Designing a minibinder against the phosphocarrier protein HPr

The surface that this binder covers on the bacterial phosphocarrier protein HPr is formed by two helices and their neighbouring loops. One helix presents a hydrophobic patch of two leucines and a methionine, the other mixes small nonpolar side chains with arginines, and the loops add polar groups.

Target sequence: MPTHKAVVTASVGLHARPAAVFVRAVTDTGLPVTIAKAGISGVDARSLLQVMAADFHHGCEVELGVNETALNGPASHQEAREALKDLAGLLESQGAP

Starting binder, 78 residues: SVAEKRAIVGGYNPILDIIDSLLNILAEIMFAHPGDTRIQKKVFQGFAILKKEAKFVLRPKRKVEKEIMKALGIPPNN

Predicted starting complex, target first:
């Protein structure tokens, strides 16, 4: 299962605009991306409701993942890894002034 | 049937569907009005209210599910 660690850098955390921007980017991948932190199972990163309700605060270390059942062969695994890297970059860019 | 009633109680909540729809509508309004600080402030307040409501609905349901199942005549662990 492809995964990628990231840090939530938006000062408000994954709420409001940072959350909506992230969820839209996830939806644009077309992949069933999950986002997890210590103490919770991964939630559906395509769901603005679930992302906001799980309280991913500023500075929170998260793990992004794609379920293996959505992947078919080495090319789809590589696409998933690249998408997760881009999403992690997005999360880490939201704290820039 | 009992299976249908338990599926309704345990797996589906129409309030969460409404909250999810409202959150998506707020996001669209936010994206459509990027320079309007009054709209952005109101949208941010709406996100906060809906998040609180979603967390209230998602709080541990075990007691609530027990109450509903009791009212329907269903044993609490079925």
């Amino acid at each position: 299962m492809p995964t990628h660690k990231a840090v939530v850098t938006a000062s408000v955390g994954l709420h409001a605009r940072p959350a909506a921007v992230f969820v839209r980017a996830v939806t644009d991948t077309g992949l069933p991306v999950t986002i997890a932190k210590a103490g919770i199972s991964g939630v559906d990163a395509r769901s603005l409701l679930q992302v906001m309700a799980a309280d991913f605060h500023h500075g929170c270390e998260v793990e992004l993942g794609v379920n293996e059942t959505a992947l078919n062969g080495p090319a789809s695994h590589q696409e998933a890894r690249e998408a997760l890297k881009d999403l992690a970059g997005l999360l880490e860019s939201q704290g820039a002034p | 049937s009992v299976a249908e009633k338990r599926a309704i109680v345990g797996g589906y909540n129409p309030i969460l569907d409404i909250i999810d729809s409202l959150l998506n509508i707020l996001a669209e309004i936010m994206f459509a009005h990027p320079g309007d600080t009054r709209i952005q402030k109101k949208v941010f307040q709406g996100f906060a209210i809906l998040k609180k409501e979603a967390k209230f609905v998602l709080r541990p349901k075990r007691k609530v599910e027990k109450e509903i199942m009791k009212a329907l005549g269903i044993p609490p662990n079925n």

The binder's first helix lays L16, I19 and D20 against target L49, and L23 against target L48, L49 and M52. Further along, binder M30 meets target R17, and binder F31 covers target A20, V21 and R24. From the second helix, F44 and F47 reach target A16, F47 and K51 share target M52, and K51 and K55 form salt bridges with target D55. All structures and outcomes here are computed predictions, not measurements.

1. Changing K to Y at position 51, in the second helix, makes the modelled interaction much stronger. The tyrosine keeps the lysine's contacts with target H15 and M52 and replaces its salt bridge to target D55 with a hydrogen bond. Binder K55 also gains a hydrogen bond to the backbone of target A53. A ring tipped with a hydroxyl plausibly suits this partly polar site. This design becomes the running best.

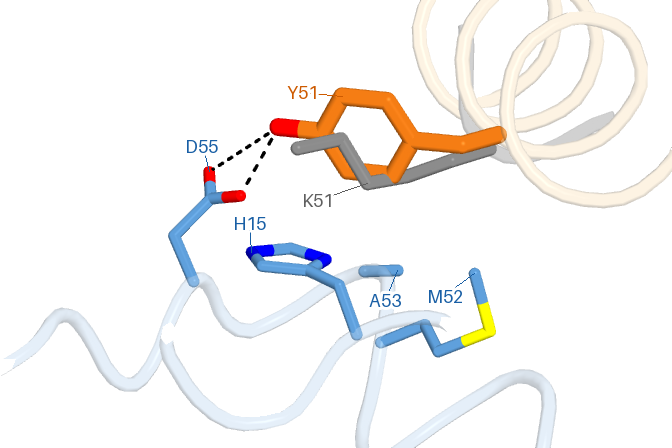
K to Y at position 51, with the old side chain gray, the new one orange, and target H15, M52, A53 and D55 blue. Dashes in these pictures mark polar contacts in a single prediction; the text goes by what most predictions agree on, which may be fewer bonds.

2. Changing L to Y at position 23 and M to K at position 30 gives a much poorer predicted binder. No reliable pose emerges, so the new contacts are unknown. Tyrosine may be too bulky for the leucine's place against target L48, L49 and M52, and lysine may be repelled by target R17, but the effects cannot be separated.

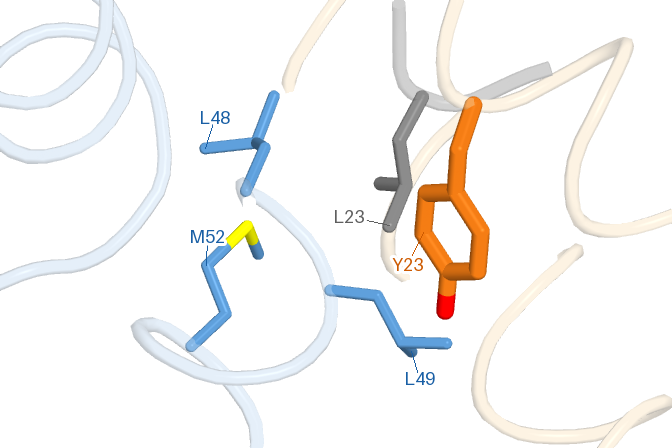
L to Y at position 23, laid onto the earlier pose beside target L48, L49 and M52.

3. With D to E at position 20 and L to M at position 72, the design is expected to be a stronger binder. Where aspartate simply rests against target L49, the longer glutamate hydrogen-bonds to target S47 and the backbone of L48 and L49. Position 72 makes no lasting contact, so the glutamate is the likelier cause, though it is not tested alone. Both changes are carried forward.

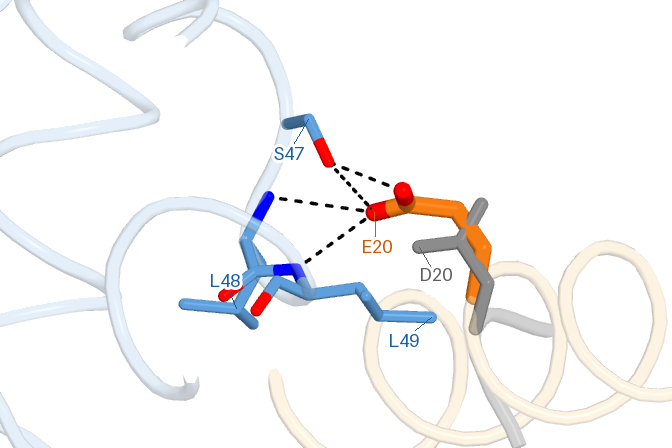
D to E at position 20, with target S47, L48 and L49.

4. The change of A to E at position 3 is predicted to be neutral. Neither residue, near the start of the first helix, holds a contact with the target, and the running best keeps alanine.

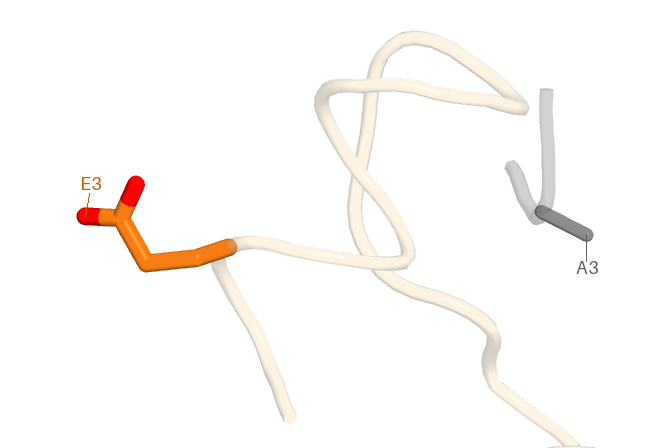
A to E at position 3, with the old binder laid onto the new pose and no target residue nearby.

5. Changing F to M at position 44 leaves the modelled interaction about the same. Methionine gives up the ring's contact with target A16, which suggests that this contact adds little. The change is not kept.

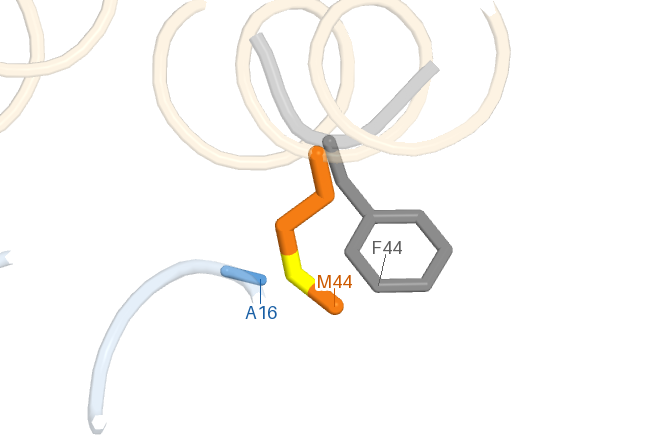
F to M at position 44, with target A16.

6. With F to Y at position 47, the modelled interaction gets weaker. The ring still lies against target A16 and M52 and now also reaches target L48, so lost contacts do not explain the result. One possibility is the cost of placing a hydroxyl among nonpolar groups. Phenylalanine stays.

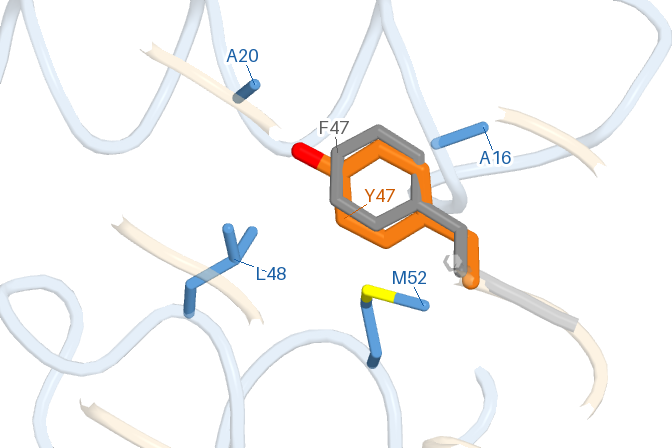
F to Y at position 47, with target A16, A20, L48 and M52.

7. Together, F to L at position 31 and Y to K at position 51 are predicted to be strongly deleterious. Leucine retains target A20 and R24 but loses V21. Lysine restores its salt bridge at the expense of the hydrogen bonds gained in design 1. New contacts elsewhere with target A16, L48 and L49 evidently do not compensate, and either change may contribute to the loss.

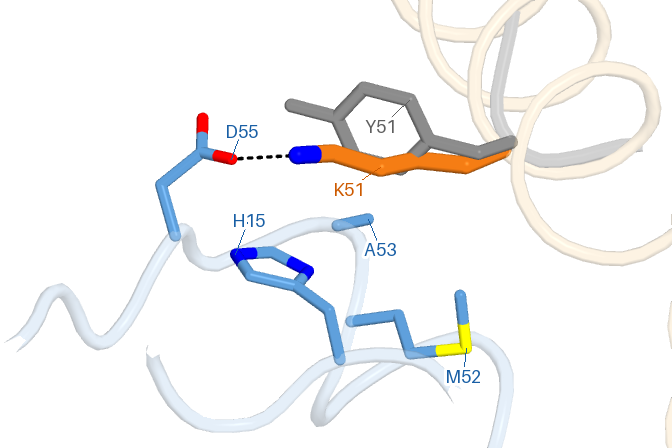
Y to K at position 51, with target H15, M52, A53 and D55.

8. A design with E to R at position 20, A to I at position 27 and L to K at position 58 is expected to be a much weaker binder. It cannot be placed on the target with confidence. Arginine cannot accept hydrogen bonds as glutamate does, which is a plausible cause. However, the other changes add bulk near target A20 and L48 and charge near target L49 and A53.

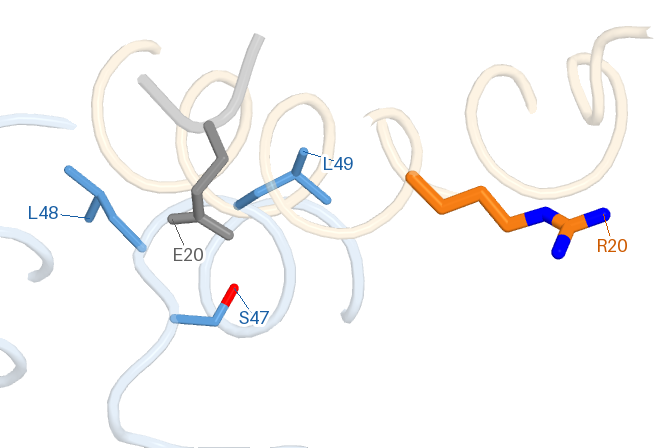
E to R at position 20, laid onto the earlier pose beside target S47, L48 and L49.

9. Combining F to Q at position 44, A to D at position 48 and P to K at position 60 gives a better predicted binder. Binder D48 gains a hydrogen bond to target H15, while Q44 only grazes target H15 and A16. Binder A54 now meets target L49. Position 60 has no lasting contact, although removing proline may steady the second helix. No single change can be credited, and all three enter the running best.

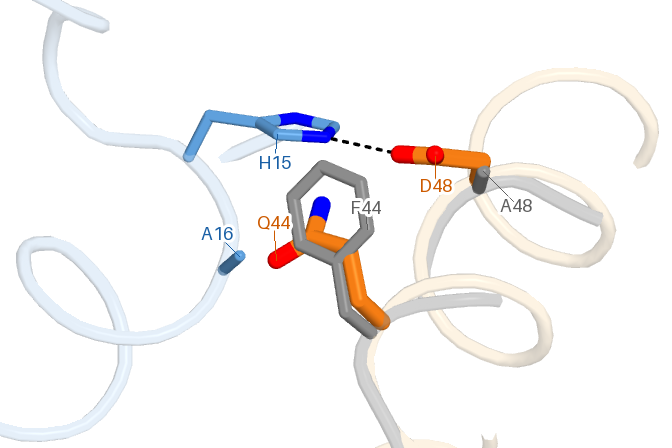
F to Q at position 44 and A to D at position 48, with target H15 and A16.

10. Changing Q to L at position 44 is predicted to be neutral. Leucine only brushes target A16, and binder D48 loses its hydrogen bond to target H15 without evident cost. Glutamine stays.

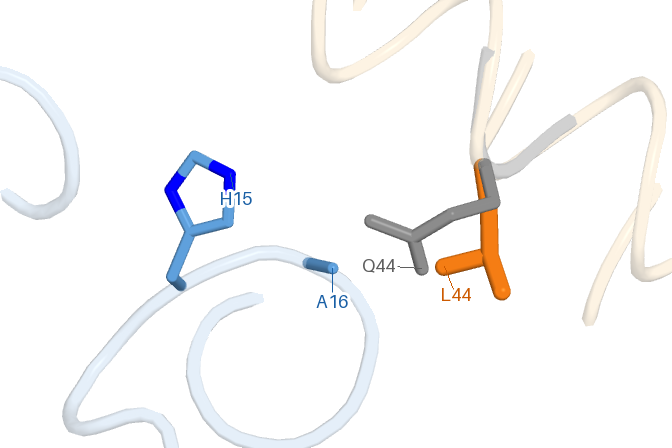
Q to L at position 44, with target H15 and A16.

11. With D to S at position 48, the design is expected to bind about equally well. The hydrogen bond to target H15 disappears, while binder Y51 gains contact with target A53. That bond therefore seems insufficient to explain design 9. The running best keeps aspartate.

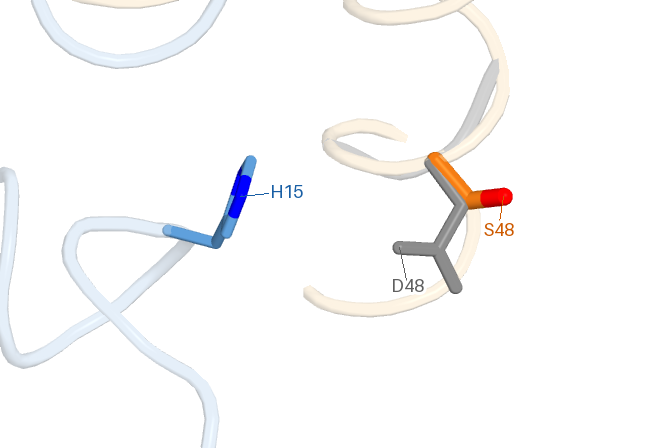
D to S at position 48, with target H15.

12. Changing L to I at position 16, M to K at position 30 and F to A at position 31 makes the modelled interaction much weaker. The prediction finds no dependable pose. Alanine removes the ring covering target A20, V21 and R24, lysine brings positive charge toward target R17, and isoleucine alters the shape facing target L49. Any of these could matter.

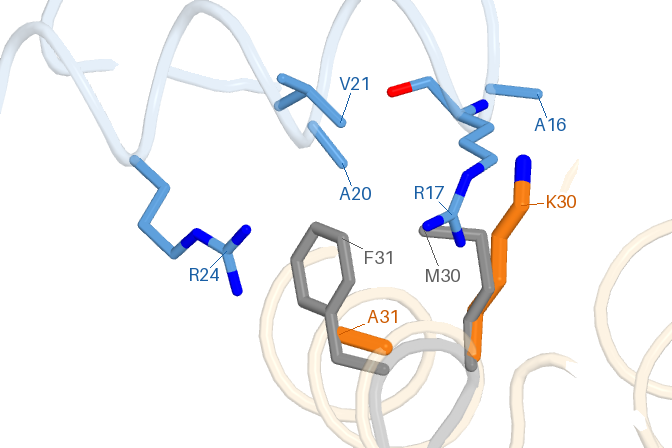
F to A at position 31 and M to K at position 30, laid onto the earlier pose beside target A16, R17, A20, V21 and R24.

13. The change of F to W at position 31 yields a comparable predicted binder. Tryptophan covers target A20, V21 and R24 just as phenylalanine does, so the site appears to accept a larger ring without rewarding it. Phenylalanine is retained.

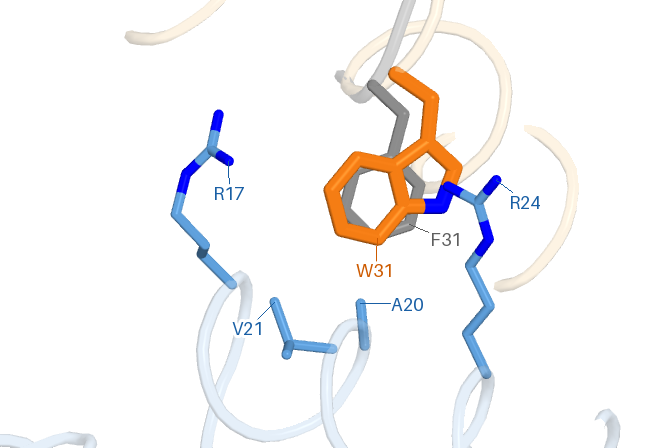
F to W at position 31, with target R17, A20, V21 and R24.

14. Pairing F to L at position 47 with K to D at position 55 is predicted to be strongly deleterious. Leucine keeps target A16 but loses target M52, as does binder L23. The new aspartate forfeits the hydrogen bond to target A53 and the salt bridge to target D55, which it may repel. Binder D48 and Y51 also lose their hydrogen bonds, suggesting a wider disturbance that cannot be assigned to either change.

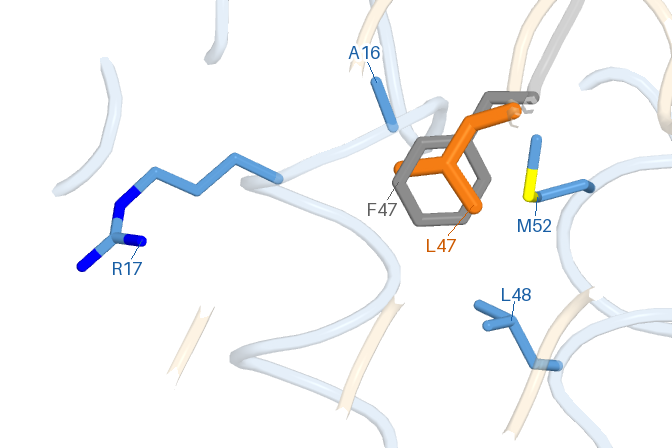
F to L at position 47, with target A16, R17, L48 and M52.

15. After Q to N at position 44 and Y to K at position 51, the modelled interaction is about as strong as before. Asparagine only skims target A16. Lysine trades the hydrogen bond to target D55 for a salt bridge, and binder K55 loses its bond to the backbone of target A53. Neither change is kept.

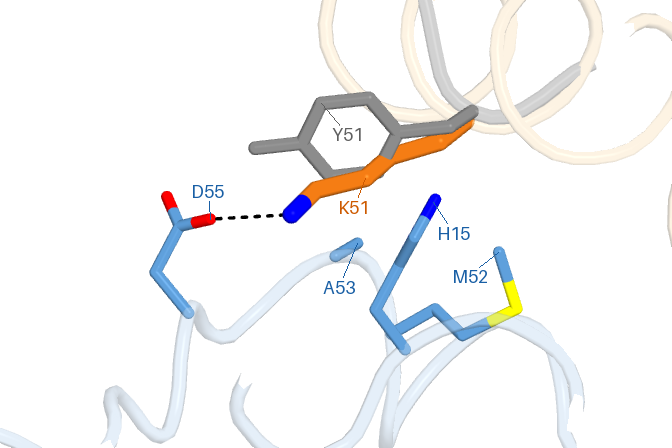
Y to K at position 51, beside target H15, M52, A53 and D55.

16. Changing E to L at position 20, L to V at position 23 and F to V at position 47 gives a much poorer predicted binder. Its placement is uncertain. Leucine cannot make the glutamate's hydrogen bonds, and both valines offer less surface to the patch around target M52, so several contacts may fail together.

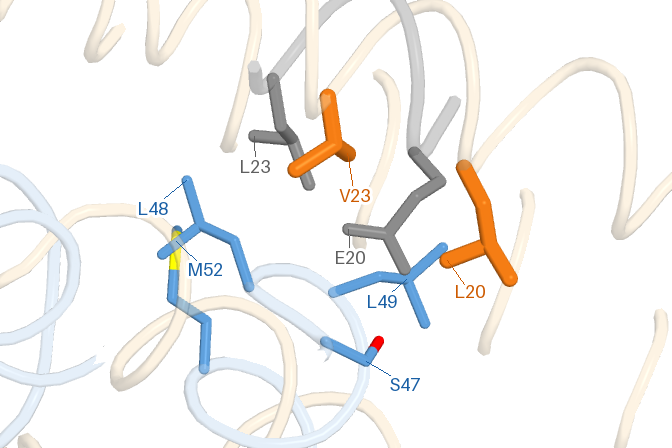
E to L at position 20 and L to V at position 23, laid onto the earlier pose beside target S47, L48, L49 and M52.

17. On its own, Y to K at position 51 is predicted to be neutral. Lysine keeps target H15 and M52 and pairs with target D55, while binder K55 again loses its backbone hydrogen bond. The large advantage of tyrosine in design 1 thus seems to depend on the surrounding sequence, in a way the contacts do not explain. Tyrosine stays.

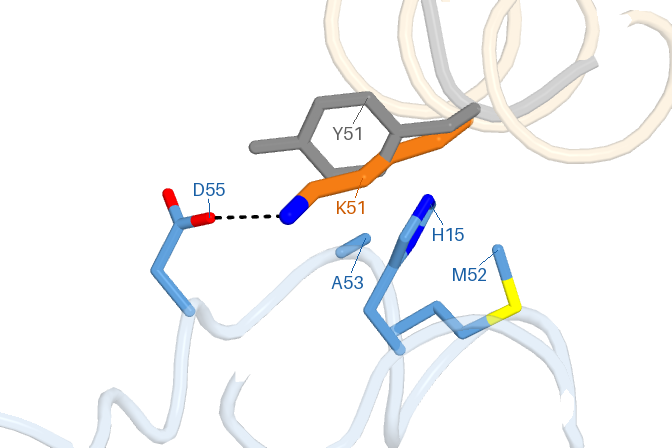
Y to K at position 51, among target H15, M52, A53 and D55.

18. With Q to E at position 45 and Y to K at position 51, expected binding is essentially unchanged. Position 45 holds no target contact with either residue, and lysine repeats the exchange seen in design 17. Neither change is adopted.

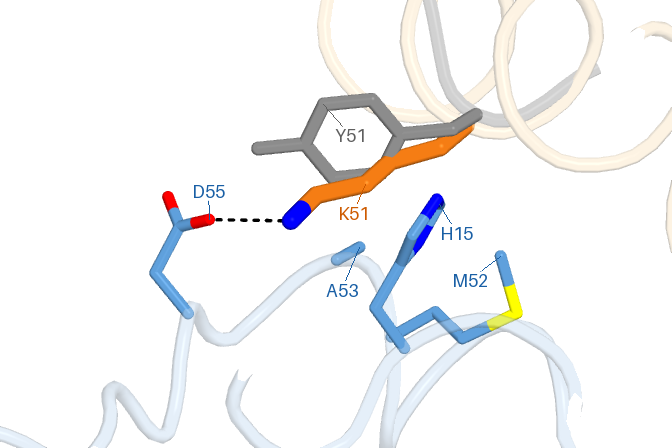
Y to K at position 51, facing target H15, M52, A53 and D55.

The overall best is design 9, a much better predicted binder than the start, with a confidently modelled interface. It carries E20, Q44, D48, Y51, K60 and M72.

Final sequence: SVAEKRAIVGGYNPILDIIESLLNILAEIMFAHPGDTRIQKKVQQGFDILYKEAKFVLRKKRKVEKEIMKAMGIPPNN

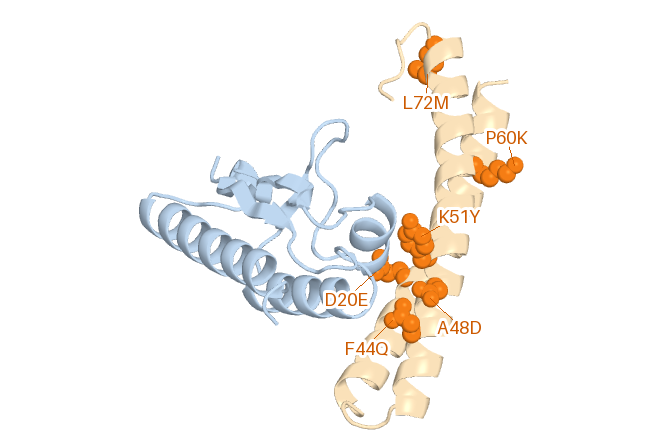
The final complex, with the target pale blue, the binder pale orange and side chains that differ from the start as orange spheres.

The predictions favor nonpolar cover for target L48, L49 and M52, supplied by binder L16, I19, L23, F47 and A54. Position 47 does better with phenylalanine than tyrosine. On the other target helix, binder M30 lies against R17, and either phenylalanine or tryptophan at position 31 spans target A20, V21 and R24.

Around this core, the favored designs use glutamate at position 20 to reach target S47 and the adjoining backbone, and lysine at position 55 to pair with target D55. Tyrosine is the safer choice at position 51, although lysine matches it in the final sequence. Binder positions 3, 44, 45 and 48 tolerate the substitutions tried.

The predictions argue against shrinking the core side chains, putting tyrosine at position 23 or lysine at position 30, removing the carboxylate at position 20, and reversing the charge at position 55. These warnings come from combined changes, so the cost of each alone remains an inference.